The target is alpha-ribazole phosphatase from Flammeovirga.

Target sequence: MEIYIARHTKVAIKKGICYGQSNVELASTFKKDITTVLTKLPTDVDIVFSSPLRRCTLLAEKLSTQYSTDNRLLECNFGDWELIAWNDIPRNQLDKWGNDFINQKPPNGEALKDINERVISFIEELIKYDVDKVVIITHATVLRIFHQHFNKYPLGKIFDLKVDYGEVIKVINTK

Starting binder sequence: MSAEAVVPLMRIIFSAIDNDDPEANRLYDEMERLVARFEATDDEDERAAIKQELERVLQRLMERR

Structure prediction before any mutation:
């Protein structure tokens, strides 16, 4: 099984704002940006899955009329930090979280271990499909977890991978 | 914040910035150079100095608008 994982295109929110699972709009360039991402994806895709957030479904709609959404593909829930500038988040909260981001969570948010658990659950179900090509439309953290899972390196290293807007990676599940 | 914590936070913030932003790209490249220097040395004084530089780069990134 060939699995293509795409991060949504550029969003309209001001730079330096934490947005996580908040349903923010795409940039006004989104039609052009989506067209560019489509050139990186296969044309003969068997299944399309998407995060349910509009910034992901807008891309998924252009790839397939029969895509499925799954909540396990949502970005990190940043909780009380969402829609706050990173510079305005209390530094003591950022420090506590940053020193153990695997186990610590934003207030009312998710730890990386929680995100990993739901993404692994999705992957374990996905690999049971008898299909050749799958596209997953999702977010930066989820894309990093797919990359980590299939390349078998420690979870604490996932942020070593730079993930730009419209980034596409390919991983292969062999039986 | 430790040097190990600064890089994940910077990578998350960079994910929210357009990939054609020249200042953000420069700050990212500076972070990569600082991490490489940190990993290449066992000198406690040099490691402490690099941590301070990483904190400065992180603060600049968080102040971007």
């Amino acid at each position: 099984m060939e699995i293509y994982i795409a991060r949504h295109t550029k969003v309209a929110i001001k730079k330096g704002i934490c947005y996580g699972q908040s349903n923010v709009e795409l940039a006004s360039t989104f039609k052009k940006d989506i067209t560019t991402v489509l050139t990186k994806l296969p044309t003969d895709v068997d299944i399309v899955f998407s995060s349910p957030l509009r910034r992901c479904t807008l891309l998924a709609e252009k790839l397939s009329t029969q895509y499925s959404t799954d909540n396990r593909l949502l970005e990190c829930n940043f909780g009380d930090w969402e829609l706050i500038a990173w510079n305005d988040i209390p530094r003591n909260q950022l420090d506590k979280w940053g020193n153990d981001f695997i186990n610590q969570k934003p207030p009312n948010g998710e730890a990386l271990k929680d995100i990993n658990e739901r993404v692994i659950s999705f992957i374990e179900e996905l690999i049971k499909y008898d299909v050749d090509k799958v596209v997953i439309i999702t977010h930066a953290t989820v894309l990093r977890i797919f990359h980590q899972h299939f390349n078998k390196y420690p979870l604490g290293k996932i942020f070593d991978l730079k993930v730009d807007y419209g980034e596409v990676i390919k991983v292969i599940n062999t039986k | 914040m430790s040097a190990e914590a600064v890089v994940p936070l910077m990578r998350i913030i960079f994910s929210a910035i357009d990939n054609d932003d020249p200042e953000a790209n420069r700050l990212y490249d500076e972070m990569e150079r600082l991490v490489a220097r940190f990993e290449a040395t066992d000198d406690e004084d040099e490691r402490a100095a690099i941590k301070q530089e990483l904190e400065r780069v992180l603060q600049r990134l968080m102040e971007r608008r």

All structures and binding changes described here are computational predictions, and none has been confirmed by measurement.

The binder's Arg11 lies against target Phe159 and Asp160 and hydrogen-bonds to their backbone, while its Met62 rests on target Trp86 and Asn87. Is R11Y with M62L expected to keep, gain or lose binding?

It is likely to keep it, so the starting design remains the parent sequence, the one the next step builds on. Both new residues keep the same packing partners, although the hydrogen bonds from position 11 disappear.

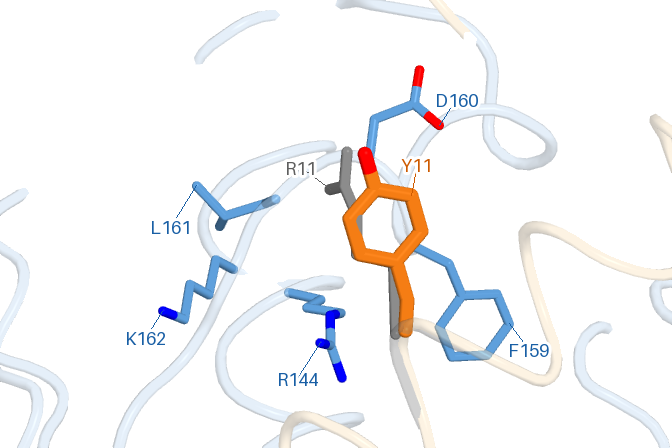
R11Y near target Phe159 and Asp160, with the old side chain gray, the new one orange and target residues blue. The close-ups each come from a single predicted structure, whose polar contacts are dashed; the description keeps to bonds found in a majority of the models.

Binder Ala5 touches target Gly98, and binder Glu55 forms a salt bridge with target Arg91. Where does A5S with E55Q stand relative to the parent sequence?

It is level in predicted binding and is not adopted. Ser5 touches target Gly98 and Asn99, and Gln55 hydrogen-bonds to Arg91, which may make up for the lost charge pair.

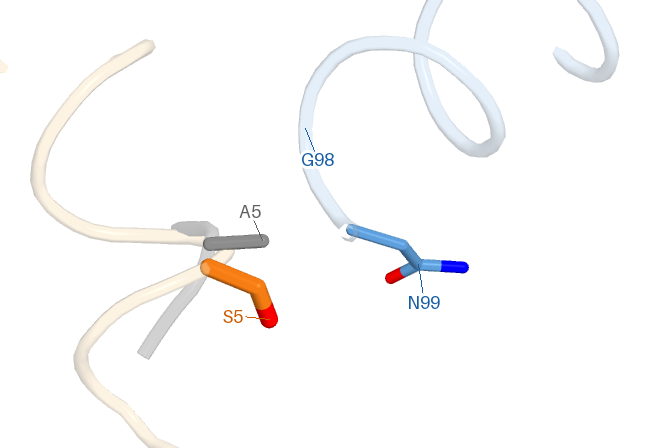
A5S beside target Gly98 and Asn99.

Ser2, in the binder's opening loop, makes a backbone hydrogen bond to target Asn99. Does S2N hurt binding?

No, it is predicted to be essentially neutral, and the parent sequence stays. Asn2 only grazes Asn99, suggesting that this bond contributes little.

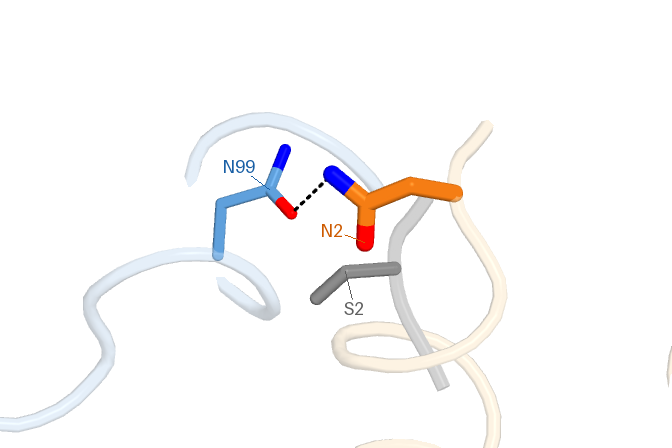
S2N beside target Asn99.

Ala5, in the binder's first helix, sits against target Gly98, while Val35, in its second, has no steady target contact. Would A5G with V35M bind less well than the parent sequence?

No, it is predicted to bind better, and both mutations are carried forward. Gly5 hardly meets Gly98, Met35 still has no steady contact, and binder Ile12 now reaches target Phe78. Removing a methyl group may let the helix settle differently, but neither mutation can be credited alone.

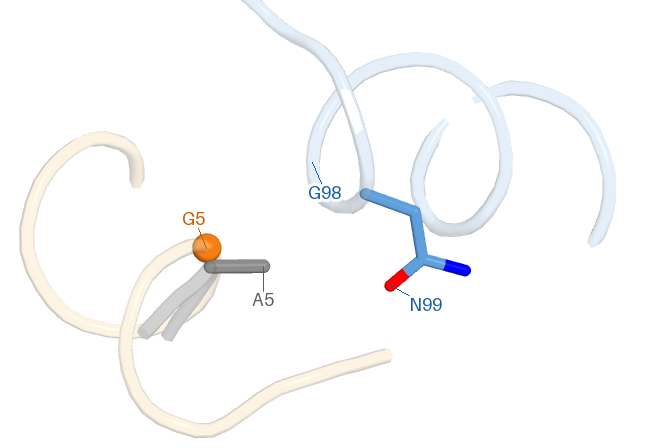
A5G near target Gly98 and Asn99.

Binder Ala16 lightly brushes target Arg7, Tyr19 and Tyr165, and binder Met62 lies on target Trp86 and Asn87. What does A16L with M62Y do to complex formation?

It is predicted to be strongly disfavoured, and the pair is dropped. No reliable bound arrangement emerges. Either larger side chain could crowd the interface, but their effects cannot be separated.

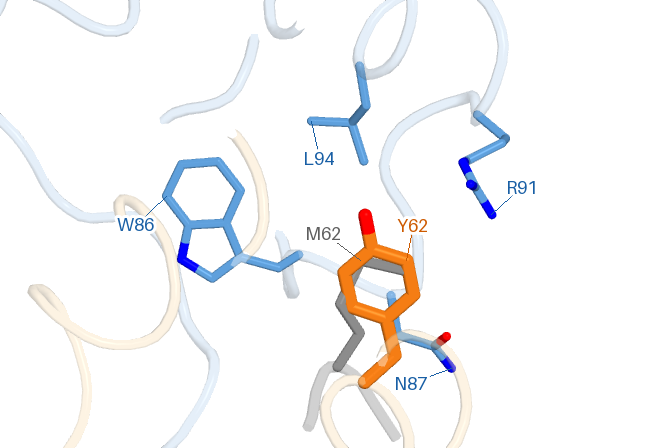
M62Y among target Trp86, Asn87, Arg91 and Leu94.

Say M62S shortens the binder's third-helix methionine that rests on target Trp86 and Asn87. Gain, loss or no real change in binding?

A large predicted loss, so Met62 stays. The binder can no longer be placed on the target with confidence. Since leucine is tolerated here, serine probably offers too little nonpolar surface to cover the tryptophan.

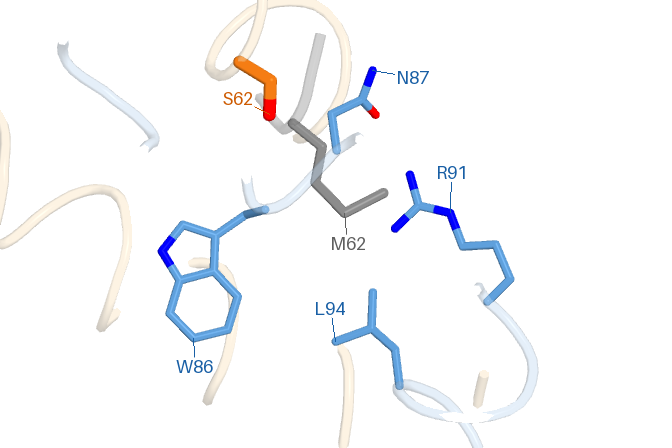
M62S near target Trp86 and Asn87.

Ser15, in the binder's first helix, hydrogen-bonds to target Arg144 and, through its backbone, to target Arg7. Is S15D expected to keep, gain or lose binding?

It is likely to gain, and it joins the parent sequence. Asp15 retains the backbone bond and forms a salt bridge with Arg144, while binder Glu39 pairs with target Lys157. A negative charge plausibly suits this arginine-lined spot, even though binder Arg11 also comes close to Arg144.

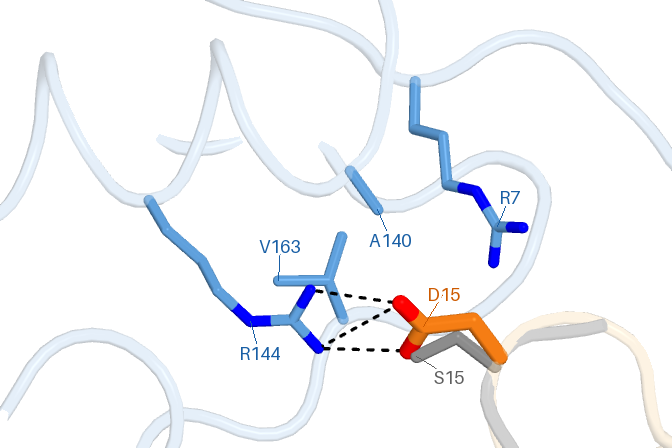
S15D near target Arg7, Ala140, Arg144 and Val163.

Binder Ile13 leans on target Trp86, and binder Asp15 bonds to target Arg7 and Arg144. Where does I13R with D15M stand against the parent sequence?

Far behind in predicted binding, and it is discarded. The complex has no dependable modelled structure. Methionine cannot form the salt bridge, and arginine puts charge into a nonpolar contact, so either could be responsible.

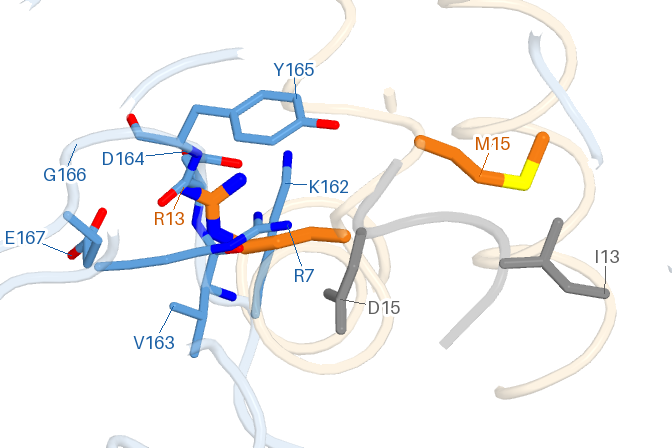
D15M and I13R laid onto the earlier design's pose, with target Arg7, Asp164 and Tyr165.

Binder Ala16 skims target Tyr19 and Tyr165, while Asn19, in the following binder loop, touches and hydrogen-bonds to target Asp164. How does A16P with N19Q affect complex formation?

It is predicted to be heavily disfavoured, and neither mutation is kept. Pro16 presses against Asp164 and Tyr165, Gln19 has no steady contact, and binder Asp15 ends up near the similarly charged Asp164. Proline may distort the helix, though this step does not isolate it.

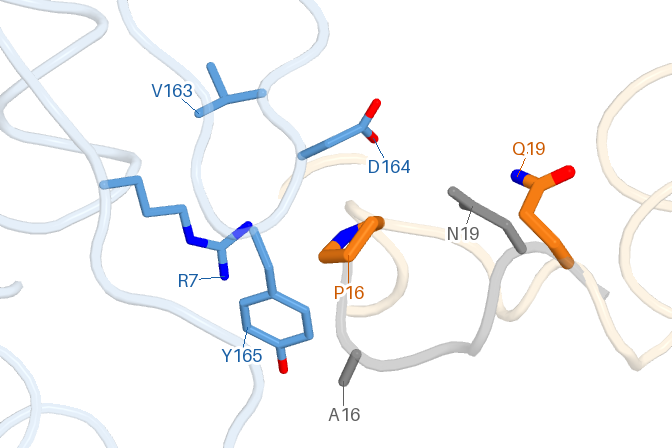
A16P and N19Q near target Asp164 and Tyr165, with the old binder laid onto the new pose.

Arg64, in the binder's tail, only just reaches target Lys15 and Gly16. Does R64S hurt binding?

No, the prediction is essentially neutral, and the parent sequence stands. Ser64 has only a glancing contact with Lys15, so any repulsion from the arginine is probably weak.

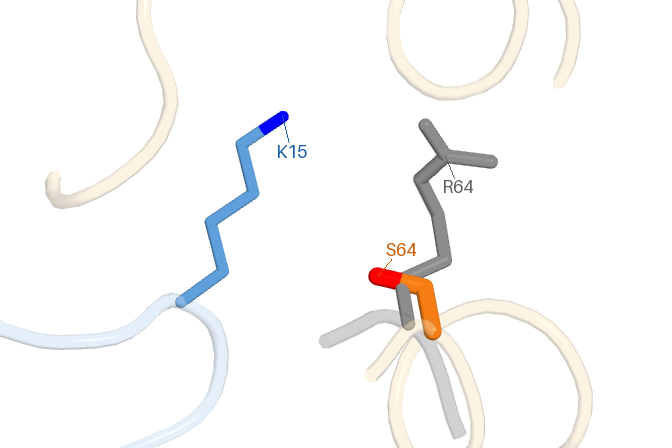
R64S near target Lys15.

Binder Met1 lies across target Leu94, Asp95 and Gly98, and binder Tyr28 grazes target Phe159 and Asp160. Would M1S with Y28F bind less well?

Yes, less well by prediction, so the pair is set aside. Phe28 meets target Lys162, but binder Arg11 and Phe14 lose touch with it. Ser1 has no steady contact, and binder Ser2 loses its bond to target Asn99. Lost methionine packing is a plausible cause, although Y28F may contribute.

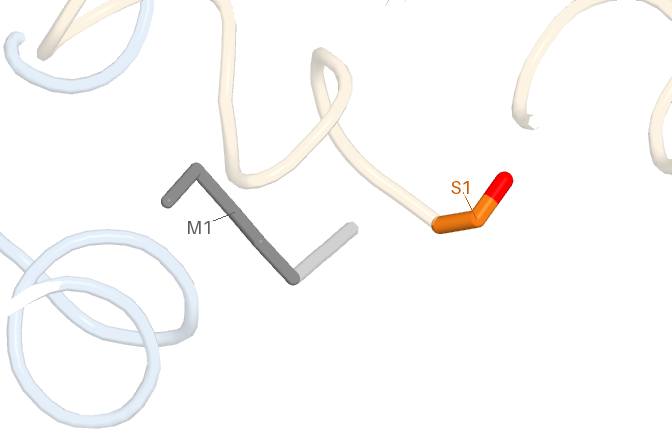
M1S, with the old binder laid onto the new pose and no target residue close enough to draw.

Say N19K replaces the binder asparagine that hydrogen-bonds to target Asp164. Gain, loss or no real change?

No real change in predicted binding, and Asn19 stays. Despite its opposite charge, Lys19 forms no lasting contact with Asp164, so the original bond appears dispensable.

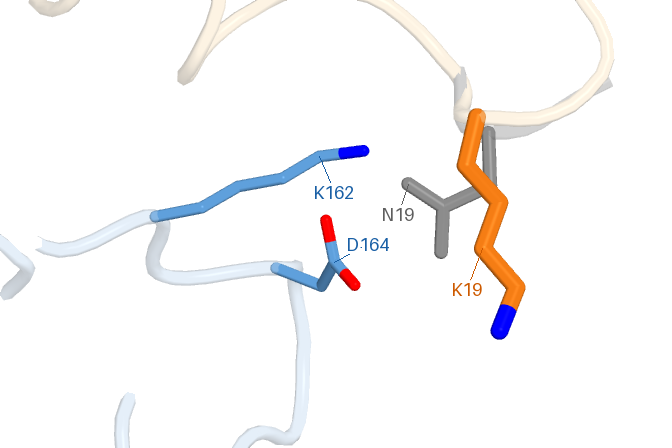
N19K near target Lys162 and Asp164.

Ile13, in the binder's first helix, sits against target Trp86. Is I13Q expected to keep, gain or lose binding?

It is likely to lose a great deal, and it is rejected. Gln13 still touches Trp86, while binder Met1 loses contact with target Leu94. A polar amide is probably a poor substitute for hydrocarbon against this ring, which also fits the loss in the variant carrying I13R.

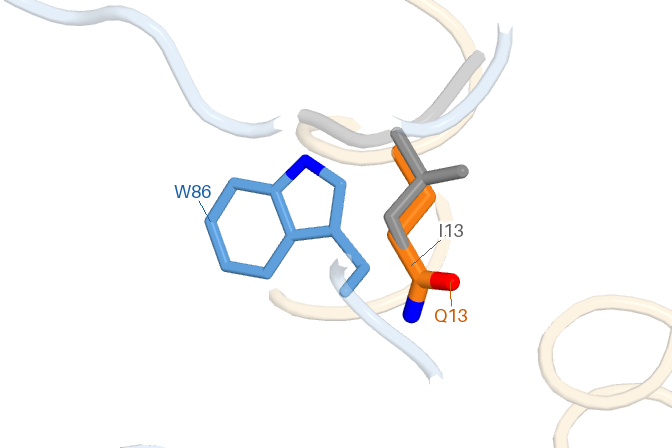
I13Q beside target Trp86.

Binder Asn19 both touches and hydrogen-bonds to target Asp164. Where does N19H stand relative to the parent sequence?

Level in predicted binding, and it is not carried forward. His19 reproduces both interactions, presumably because its ring can donate a hydrogen bond as the amide does.

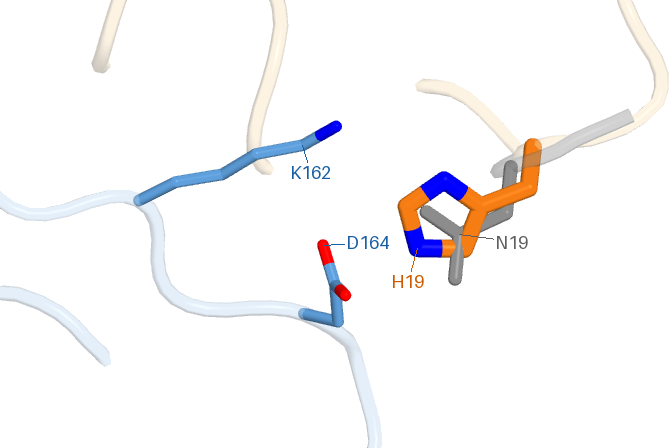
N19H near target Lys162 and Asp164.

Binder Asn19 and Gln59 hydrogen-bond to target Asp164 and Asn87, respectively. Does N19D with Q59N hurt binding?

No, it is computed to be about neutral, leaving the parent sequence unchanged. Asp19 has no steady partner, and Asn59 bonds to target Arg91 instead. Both positions seem to tolerate polar substitutions.

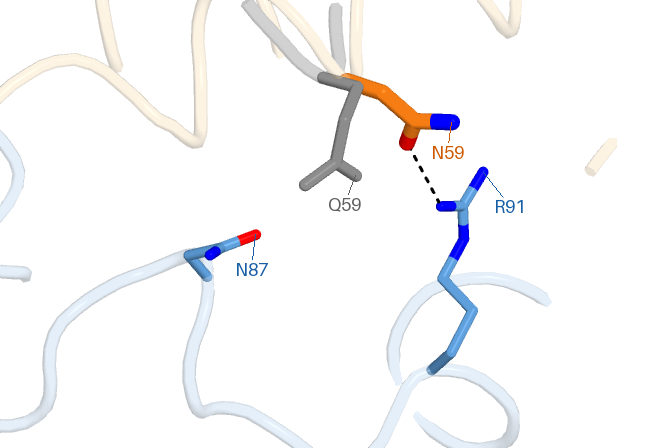
Q59N near target Asn87 and Arg91.

Pro8, in the binder's first helix, nestles against target Trp97, Phe101 and Phe159. Would P8V bind less well than the parent sequence?

No, it is predicted to bind far better, and it is kept. Val8 contacts the two phenylalanines. Binder Ala16 gains a backbone hydrogen bond to target Tyr165, binder Tyr28 meets target Lys162, and binder Arg11 leaves the similarly charged target Arg144. Valine remains nonpolar while supplying the backbone NH that proline lacks, which may seat the helix better.

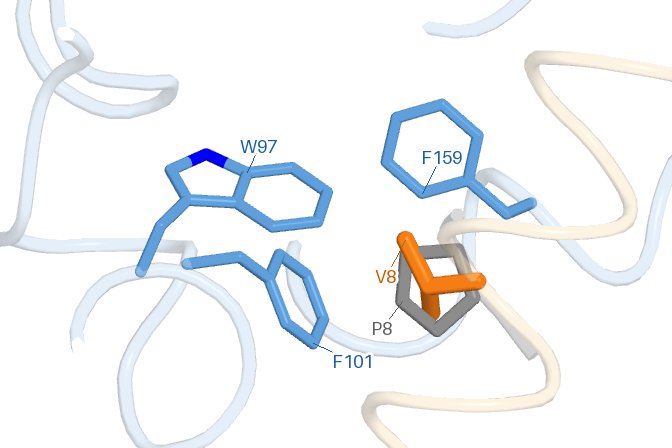
P8V near target Trp97, Phe101 and Phe159.

The best design overall carries A5G, P8V, S15D and V35M. It is predicted to bind far better than the starting binder, and its interface is modelled with confidence.

Final binder sequence: MSAEGVVVLMRIIFDAIDNDDPEANRLYDEMERLMARFEATDDEDERAAIKQELERVLQRLMERR

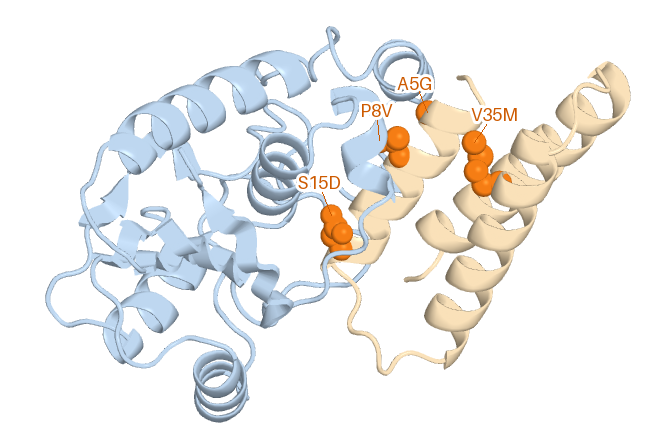
The whole final complex, with the target pale blue, the binder pale orange and side chains that differ from the start as orange spheres.

Against this target, the predictions favour a first helix with a nonpolar face: binder Val8, Leu9, Ile12 and Ile13 cover target Trp86, Trp97, Phe101 and Phe159. They also favour aspartate at binder position 15, facing target Arg144, and methionine or leucine at 62, against Trp86. Binder Gly5 and Met35 are supported only as a pair, as is retaining Met1 and Tyr28. Binder positions 2, 19, 55, 59 and 64 accept the polar replacements tried.

The predictions argue against a polar residue at binder position 13 or a small polar one at 62. Leucine or proline at 16, methionine at 15 and tyrosine at 62 also warrant caution, although each appears only alongside another mutation.